Designing a minibinder against a RelE/ParE family toxin

The surface covered by this binder lay on a bacterial RelE/ParE family toxin, from a type II toxin-antitoxin system. It was mostly helical, with leucines and a phenylalanine set among acidic residues, and it extended onto a loop carrying a proline.

The target had this sequence: MRTFVVINENIQTQLDKDIKSALFDEEVRLLIAFWKTEIEEIGFDDYLISDLAQSLDDHRLSKDRQGERSITLNPKGGRLIYKYFKGKVTVKVIKISPDHNYS

The starting minibinder, 93 residues long, had this one: NIEELAEALREVFNDLSASLSKKGDVEISYSISPKGNKLVVHLVVRRGGNSFEVNIKIRYDPDVEDLDEAVDKAAEKFTAYVIIGVYKLEKQQ

The two are predicted to dock like this:
């Protein structure tokens, strides 16, 4: 069964702004596109045990983000936060956040 | 057949390694090992004394996709993992 990955236009627009402001590098687009394509090709269950998920430090969030998961996008701690809806076989991207650390 | 894919990928991965290593200021090495209907690509991205290693699995079913499609998909995987490696190595700096 095919998994769908949804990135709504408001999230895509914010990512574009963050790249233009140099909060993310351009290469992050390629990484997010590959992440989406890989999940859609192999399915979410296989993705979770994949080398890609491990390499991106994919993990569950807790407390006020319970039920959501995170991947790391860059060395500054930029993150993509998403939720999997098993009934719809859909990954929905909730937020793509750059890291404003002074490191 | 899987051997034809491996030959095509060596040319593409060599070109990608040259451009990506310059852009990311890293050293890239890889090897390709056929395993049945898959290729396993052992990718190593290095900077100084630190490294990122991953085994990339590339499936090829000529009944479902042509050789050019398989090459394009594998190139995208290779590129994405190099980017991940560069990011991880920068975090260690």

Most contacts came from the binder's second helix, which lay across the target's Leu31, Phe34, Leu52, Ser55 and Leu56 and reached its loop at Leu73 to Pro75. The binder's first helix and third strand also touched the toxin. Each design introduced replacements into the best sequence so far, called the template, and was compared with it. All structures and effects came from computation and interface scoring, not from experiment.

1. The first design combined Ile84Lys and Glu90Arg in the second helix. Ile84 had rested against the target's Leu31, Ser55 and Leu56, and Glu90 against its Pro75. The pair was predicted to weaken binding greatly, and the starting sequence remained the template. No reliable bound arrangement emerged. Burying a charge between leucines was the likely problem, although the two replacements were not separated.

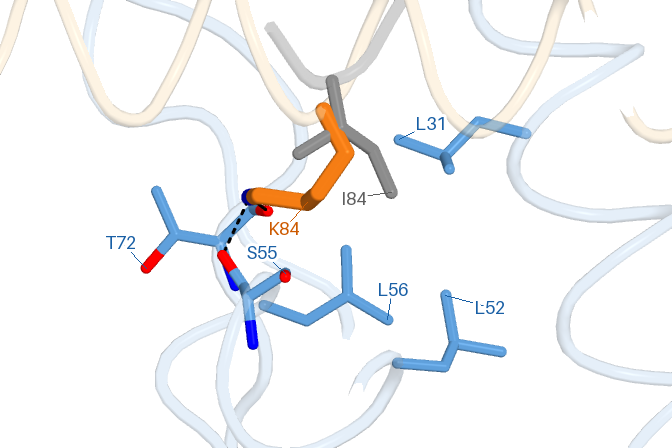
Ile84Lys is shown with the old side chain in gray, the new one in orange, and target residues including Leu31, Ser55 and Leu56 in blue. Each close-up shows one of several predicted models, with close polar atoms joined by dashes; the description keeps to bonds found in a majority of the models.

2. Next came Lys73Arg and Ile83Phe. Lys73 had formed a salt bridge with the target's Glu41, while Ile83 had touched its Glu27 and Leu30. The modelled interaction got weaker, and neither replacement was kept. Arginine preserved the bridge, and phenylalanine met target Glu27 and Leu31. With the charge pairing intact, an awkward fit of the larger ring seemed the more plausible cause.

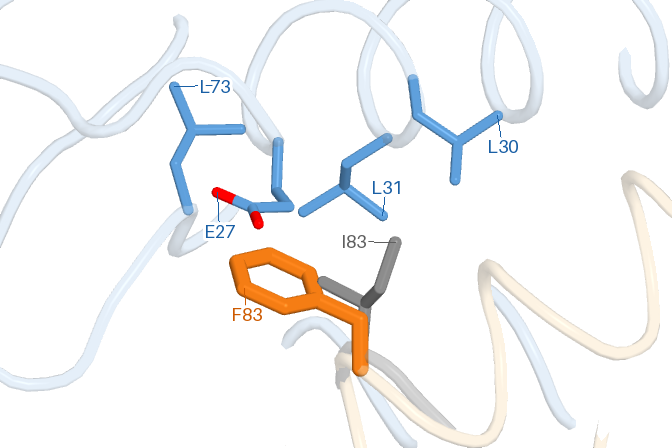
Ile83Phe is shown with target Glu27, Leu30, Leu31 and Leu73.

3. Glu90Tyr and Lys91Asp changed the end of the second helix, where both original residues had leaned on the target's Pro75. Predicted binding was essentially unchanged, so the template stayed. Tyrosine still lay against the proline, whereas aspartate only grazed it. This end of the helix appeared to tolerate quite different chemistry, unless opposing effects had cancelled.

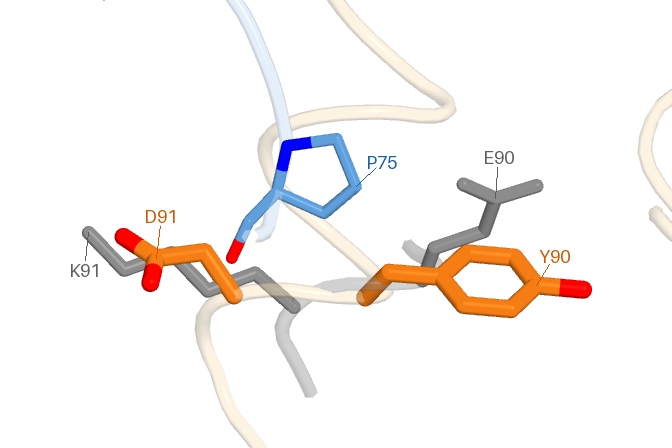
Glu90Tyr and Lys91Asp appear beside target Pro75.

4. Lys23Asn, in the first helix, was paired with Lys91Phe. Lys23 had made a salt bridge to the target's Glu27, and Lys91 had touched its Pro75. The result was a predicted loss, and the design was dropped. Phenylalanine kept the proline contact, but asparagine found no lasting partner, and the binder's Phe52 and Val54 came away from target Ser55 and Asp51. The missing bridge or the loosened strand could have been responsible.

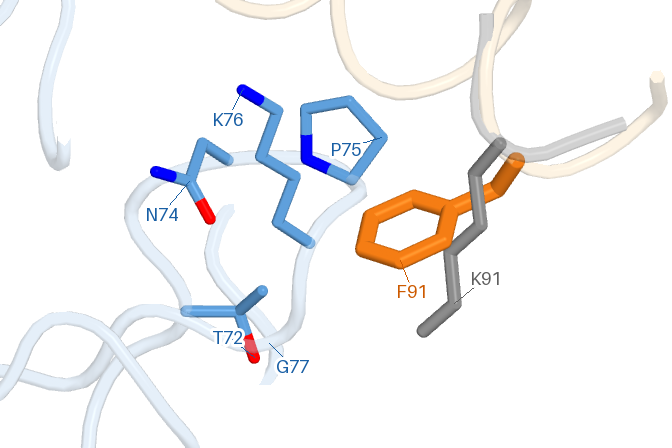
Lys91Phe is shown with target Thr72, Asn74, Pro75, Lys76 and Gly77.

5. Lys23His and Lys77Trp replaced two lysines. The first had paired with the target's Glu27, and the second had lain along its Phe34 while bridging to its Glu38. This design was predicted to destabilize the complex severely and was set aside. The binder could not be placed with confidence. Giving up two salt bridges and crowding the target's phenylalanine were both plausible causes.

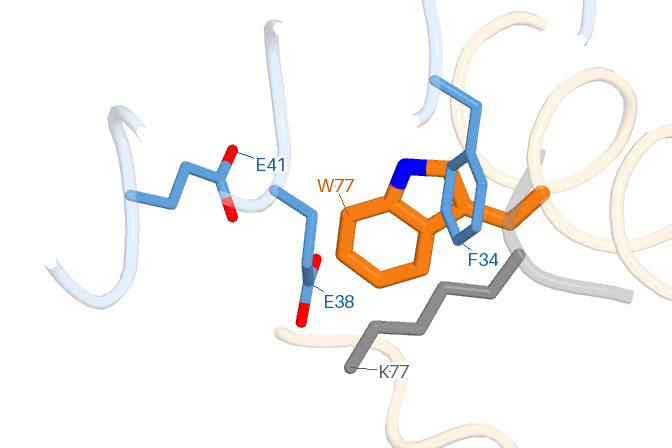
Lys77Trp appears with target Phe34, Glu38 and Glu41.

6. Tyr87Leu and Glu90Asp both faced the target's loop. Tyr87 had spanned target Leu31, Leu73, Asn74 and Pro75, and Glu90 had shared the proline. The design was inferior by the score and was not retained. Aspartate still met the proline, but leucine reached only target Leu73 and Asn74. It probably surrendered some of the ring's coverage without offering a new interaction in return.

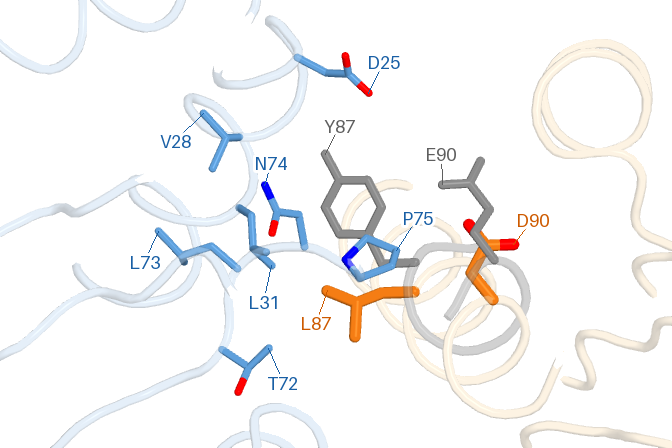
Tyr87Leu and Glu90Asp are shown with target residues including Leu31, Leu73, Asn74 and Pro75.

7. Tyr81Trp was a single replacement in the second helix. The tyrosine had touched the target's Phe34 and Leu52 and hydrogen-bonded to the backbone of that leucine. The modelled interaction got much stronger, and this design became the template. Tryptophan contacted target Phe34, Asp51, Leu52 and Ser55. The hydrogen bond disappeared, as did the salt bridge from binder Lys73 and the close fit of binder Phe52 and Ile84 against target Ser55. The broader indole ring apparently filled this site well enough to outweigh all those losses.

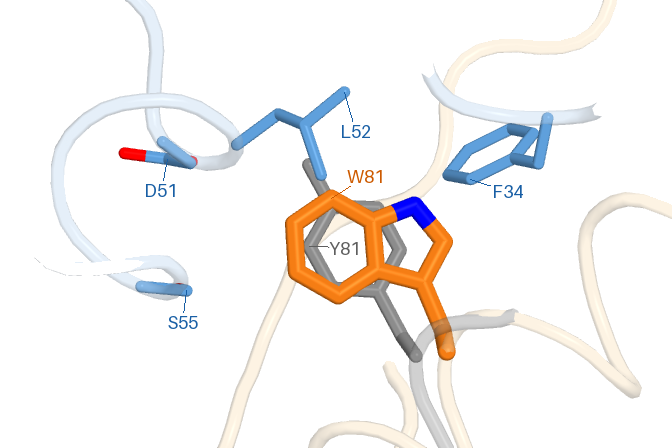
Tyr81Trp is shown among target Phe34, Asp51, Leu52 and Ser55.

8. Phe52Ile altered the binder's third strand, where the phenylalanine now only brushed the target's Ser55. It was predicted to weaken binding, so phenylalanine stayed. Isoleucine made no persistent contact with the target. So faint a contact hardly explained the result, and the ring may instead have supported the binder's own structure.

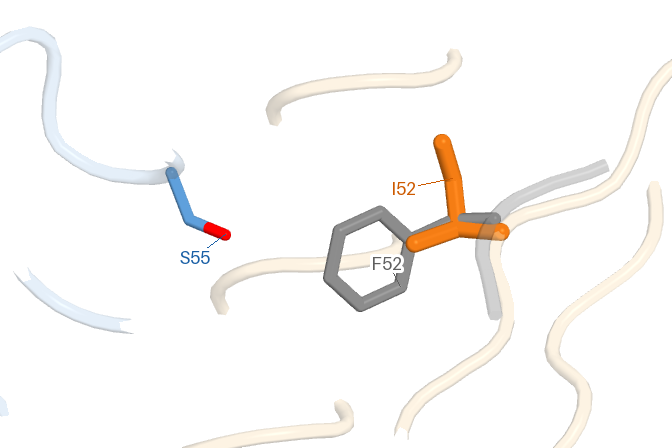
Phe52Ile appears beside target Ser55.

9. Ala80Gly and Tyr87Asn made two residues smaller. Ala80 had sat against the target's Phe34, and Tyr87 had covered its Leu31 and the loop from Leu73 to Pro75. A predicted gain followed, and both replacements entered the template. Glycine only skimmed target Leu31 and Phe34, while asparagine hydrogen-bonded to the backbone of target Leu73 and touched Pro75. The binder's Glu76 also gained contacts with target Phe34 and Thr37. The backbone bond may have supplied what leucine at position 87 had lacked, or glycine may have let the helix settle differently; neither was tested alone.

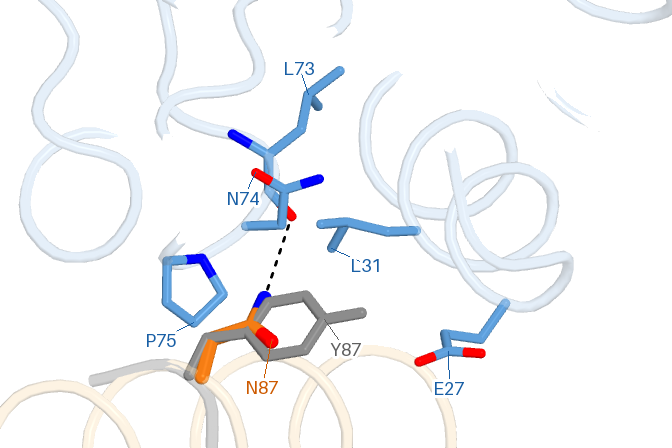
Tyr87Asn is shown with target Glu27, Leu31, Leu73, Asn74 and Pro75.

10. Trp81Tyr and Asn87Tyr restored both original tyrosines. Trp81 had contacted the target's Phe34, Asp51, Leu52 and Ser55, and Asn87 its Leu73 backbone and Pro75. By the score this design was far inferior, and the template stood. The tyrosines resumed their earlier contacts and the third strand returned to the target, while binder Thr79 and Lys91 lost touch with target Leu30 and Pro75. Given the seventh design, removing tryptophan probably accounted for much of the loss.

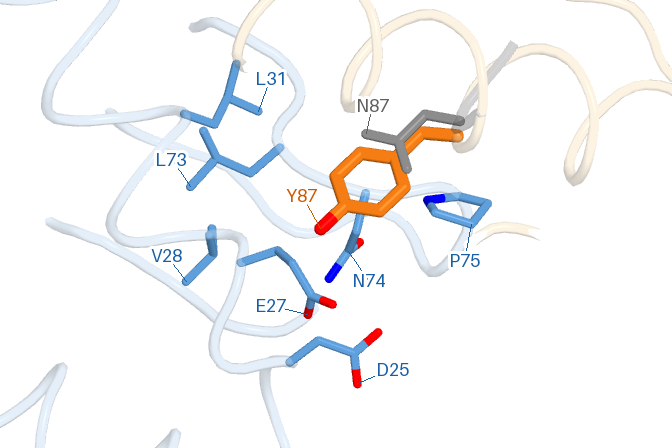
Asn87Tyr appears with target residues including Leu31, Leu73, Asn74 and Pro75.

11. Lys23Arg came with Glu76Met. Lys23 had by now been only marginally in touch with the target's Glu27, while Glu76 had lain against its Phe34 and Thr37, hydrogen-bonding to the threonine. The modelled interaction stayed about level, and neither replacement was adopted. Arginine formed a salt bridge with target Glu27, and methionine kept both neighbours without the hydrogen bond. A gain and a loss may have balanced, or both may have mattered little.

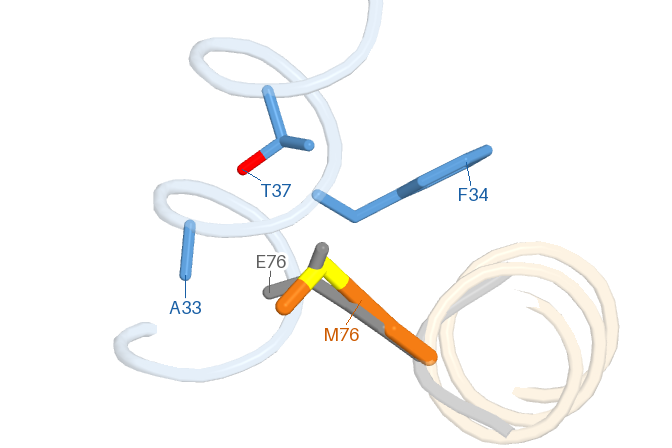
Glu76Met is shown with target Ala33, Phe34 and Thr37.

12. Val64Lys put a charge in a binder loop, where valine had made no regular contact with the target. There was no appreciable change in predicted binding, and the template was retained. Lysine likewise stayed clear of the toxin, which probably explained the indifference. The binder's Lys91 slipped off target Pro75 at no evident cost.

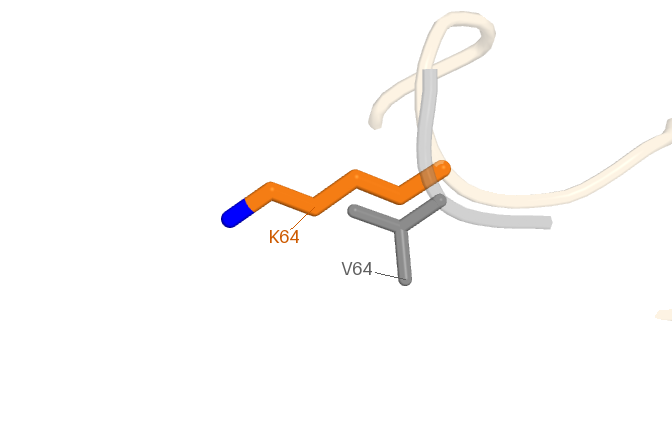
Val64Lys is shown with no target residue near enough to be drawn.

13. Ile84Val was combined with Asn87Lys. Ile84 had nestled against the target's Leu31 and Leu56, and Asn87 had engaged its Leu73 backbone and Pro75. The pair was predicted to destabilize the complex and was discarded. Valine touched target Leu31 and Phe34, while lysine left the loop for target Leu31 and a salt bridge with Asp25. Elsewhere in the binder, Phe52 and Gln92 gained contacts, but Glu76 lost its own, and Glu90 came near the like-charged target Asp25. The new interactions apparently could not repay those that had been displaced.

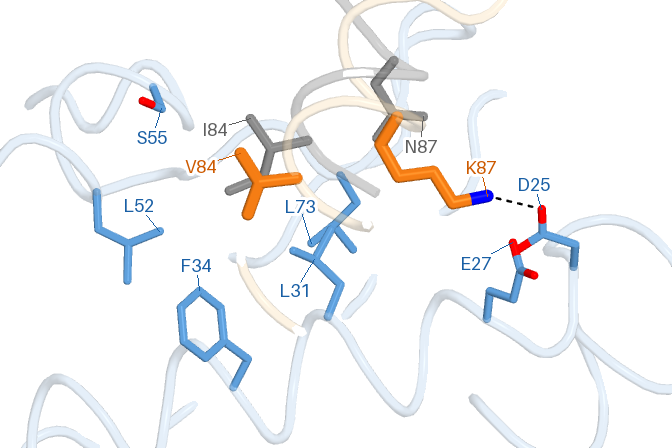
Ile84Val and Asn87Lys appear with target residues including Asp25, Leu31, Phe34 and Leu73.

14. Asp66Thr removed a charge from a binder loop, at a position with no stable target partner. The design was comparable to the template by the score and was not taken forward. Threonine found no partner either, so the position probably lay too far from the interface to matter.

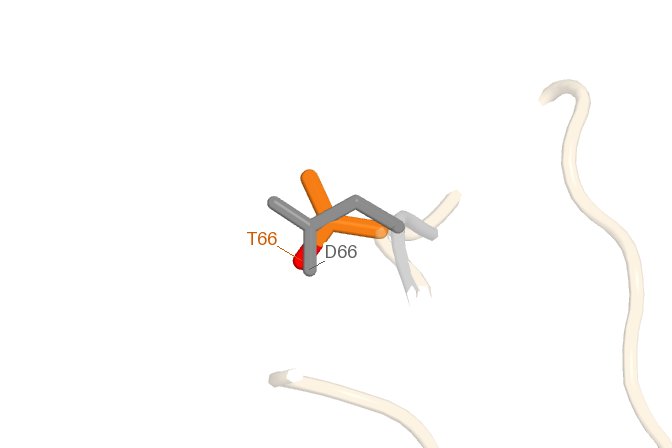
Asp66Thr is shown with no target residue within drawing range.

15. Ile84Arg and Lys91Arg introduced two arginines. Ile84 had touched the target's Leu31 and Leu56, and Lys91 its Pro75. The predicted loss was large, leaving the template as it was. No dependable model of the complex was obtained. Since lysine to arginine was a conservative step, and the first design had behaved similarly, a positive charge at binder position 84 was the main suspect.

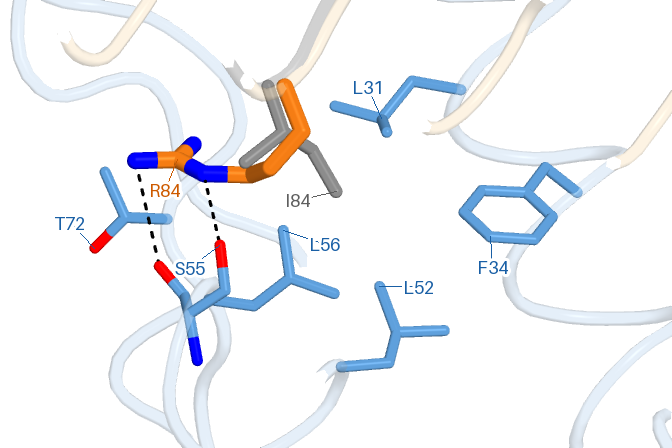
Ile84Arg appears among target residues including Leu31, Phe34, Leu52 and Leu56.

16. Ile84Leu and Glu90Leu introduced two leucines. Ile84 had again faced the target's Leu31 and Leu56, and Glu90 its Pro75. The modelled interaction weakened, and both were rejected. Leu84 touched target Leu31, Ser55 and Leu56, and Leu90 held the proline, though binder Lys91 lost it. These contacts offered no clear explanation. Position 84 may have needed the particular shape of isoleucine as well as its hydrophobicity.

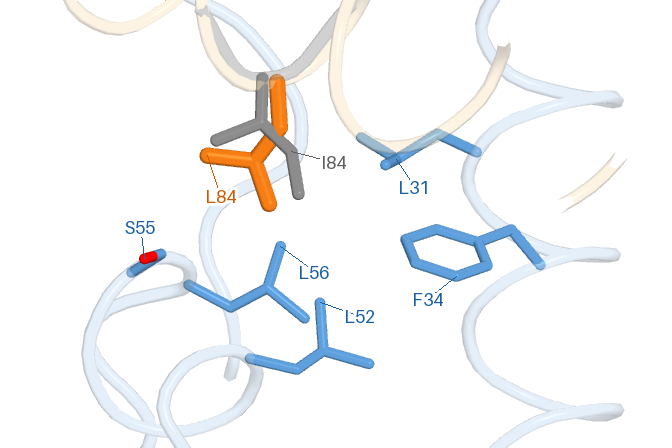
Ile84Leu is shown with target Leu31, Phe34, Leu52, Ser55 and Leu56.

17. Glu76Leu and Lys91Ala removed two charges from the second helix. Glu76 had touched the target's Phe34 and hydrogen-bonded to its Thr37, while Lys91 had rested on its Pro75. Together they were predicted to strengthen binding, and both were kept. Leucine lay against target Ala33 and Phe34, alanine scarcely reached the proline, and binder Ile83 lost contact with target Leu30. Leucine may have suited this nonpolar patch, but the design with methionine there had brought no gain, so shape or the accompanying alanine could have mattered.

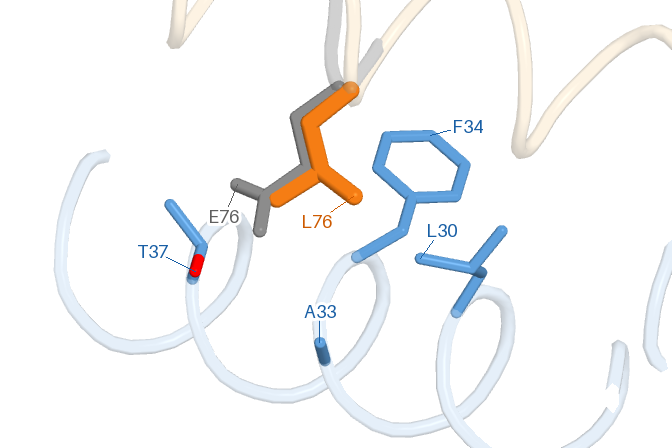
Glu76Leu appears with target Leu30, Ala33, Phe34 and Thr37.

That last design was the best overall, carrying Glu76Leu, Ala80Gly, Tyr81Trp, Tyr87Asn and Lys91Ala. It was far superior to the start by the score, and its interface was predicted with confidence.

Its sequence was: NIEELAEALREVFNDLSASLSKKGDVEISYSISPKGNKLVVHLVVRRGGNSFEVNIKIRYDPDVEDLDEAVDKAALKFTGWVIIGVNKLEAQQ

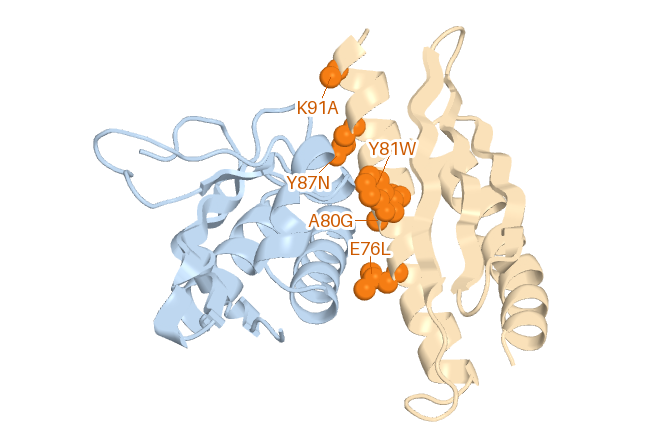
The final complex is shown with the target in pale blue, the binder in pale orange, and side chains that differ from the start as orange spheres.

What, then, did this target want? The predictions favored a helix with a closely fitted hydrophobic centre. The clearest evidence was for tryptophan at binder position 81, against the target's Phe34 and Leu52. Isoleucine at 84, meeting target Leu31 and Leu56, was preferred to every alternative tried, though always in paired replacements. Binder Ile83 and Leu76 extended this nonpolar face.

Around that centre, the favored design placed polar groups where they had partners. Binder Lys77 lay on target Phe34 and bridged to Glu38 and Glu41, while binder Asn87 and Lys88 hydrogen-bonded to the backbones of target Leu73 and Ser55, respectively. Asn87 was favored in company with Gly80, and Leu76 with Ala91. Binder positions 64 and 66, and probably 90 and 91, were more forgiving. The predictions argued against a positive charge at 84, against exchanging the binder's Phe52 for isoleucine and, less certainly, against bulky rings at 77 or 83 and leucine or lysine at 87.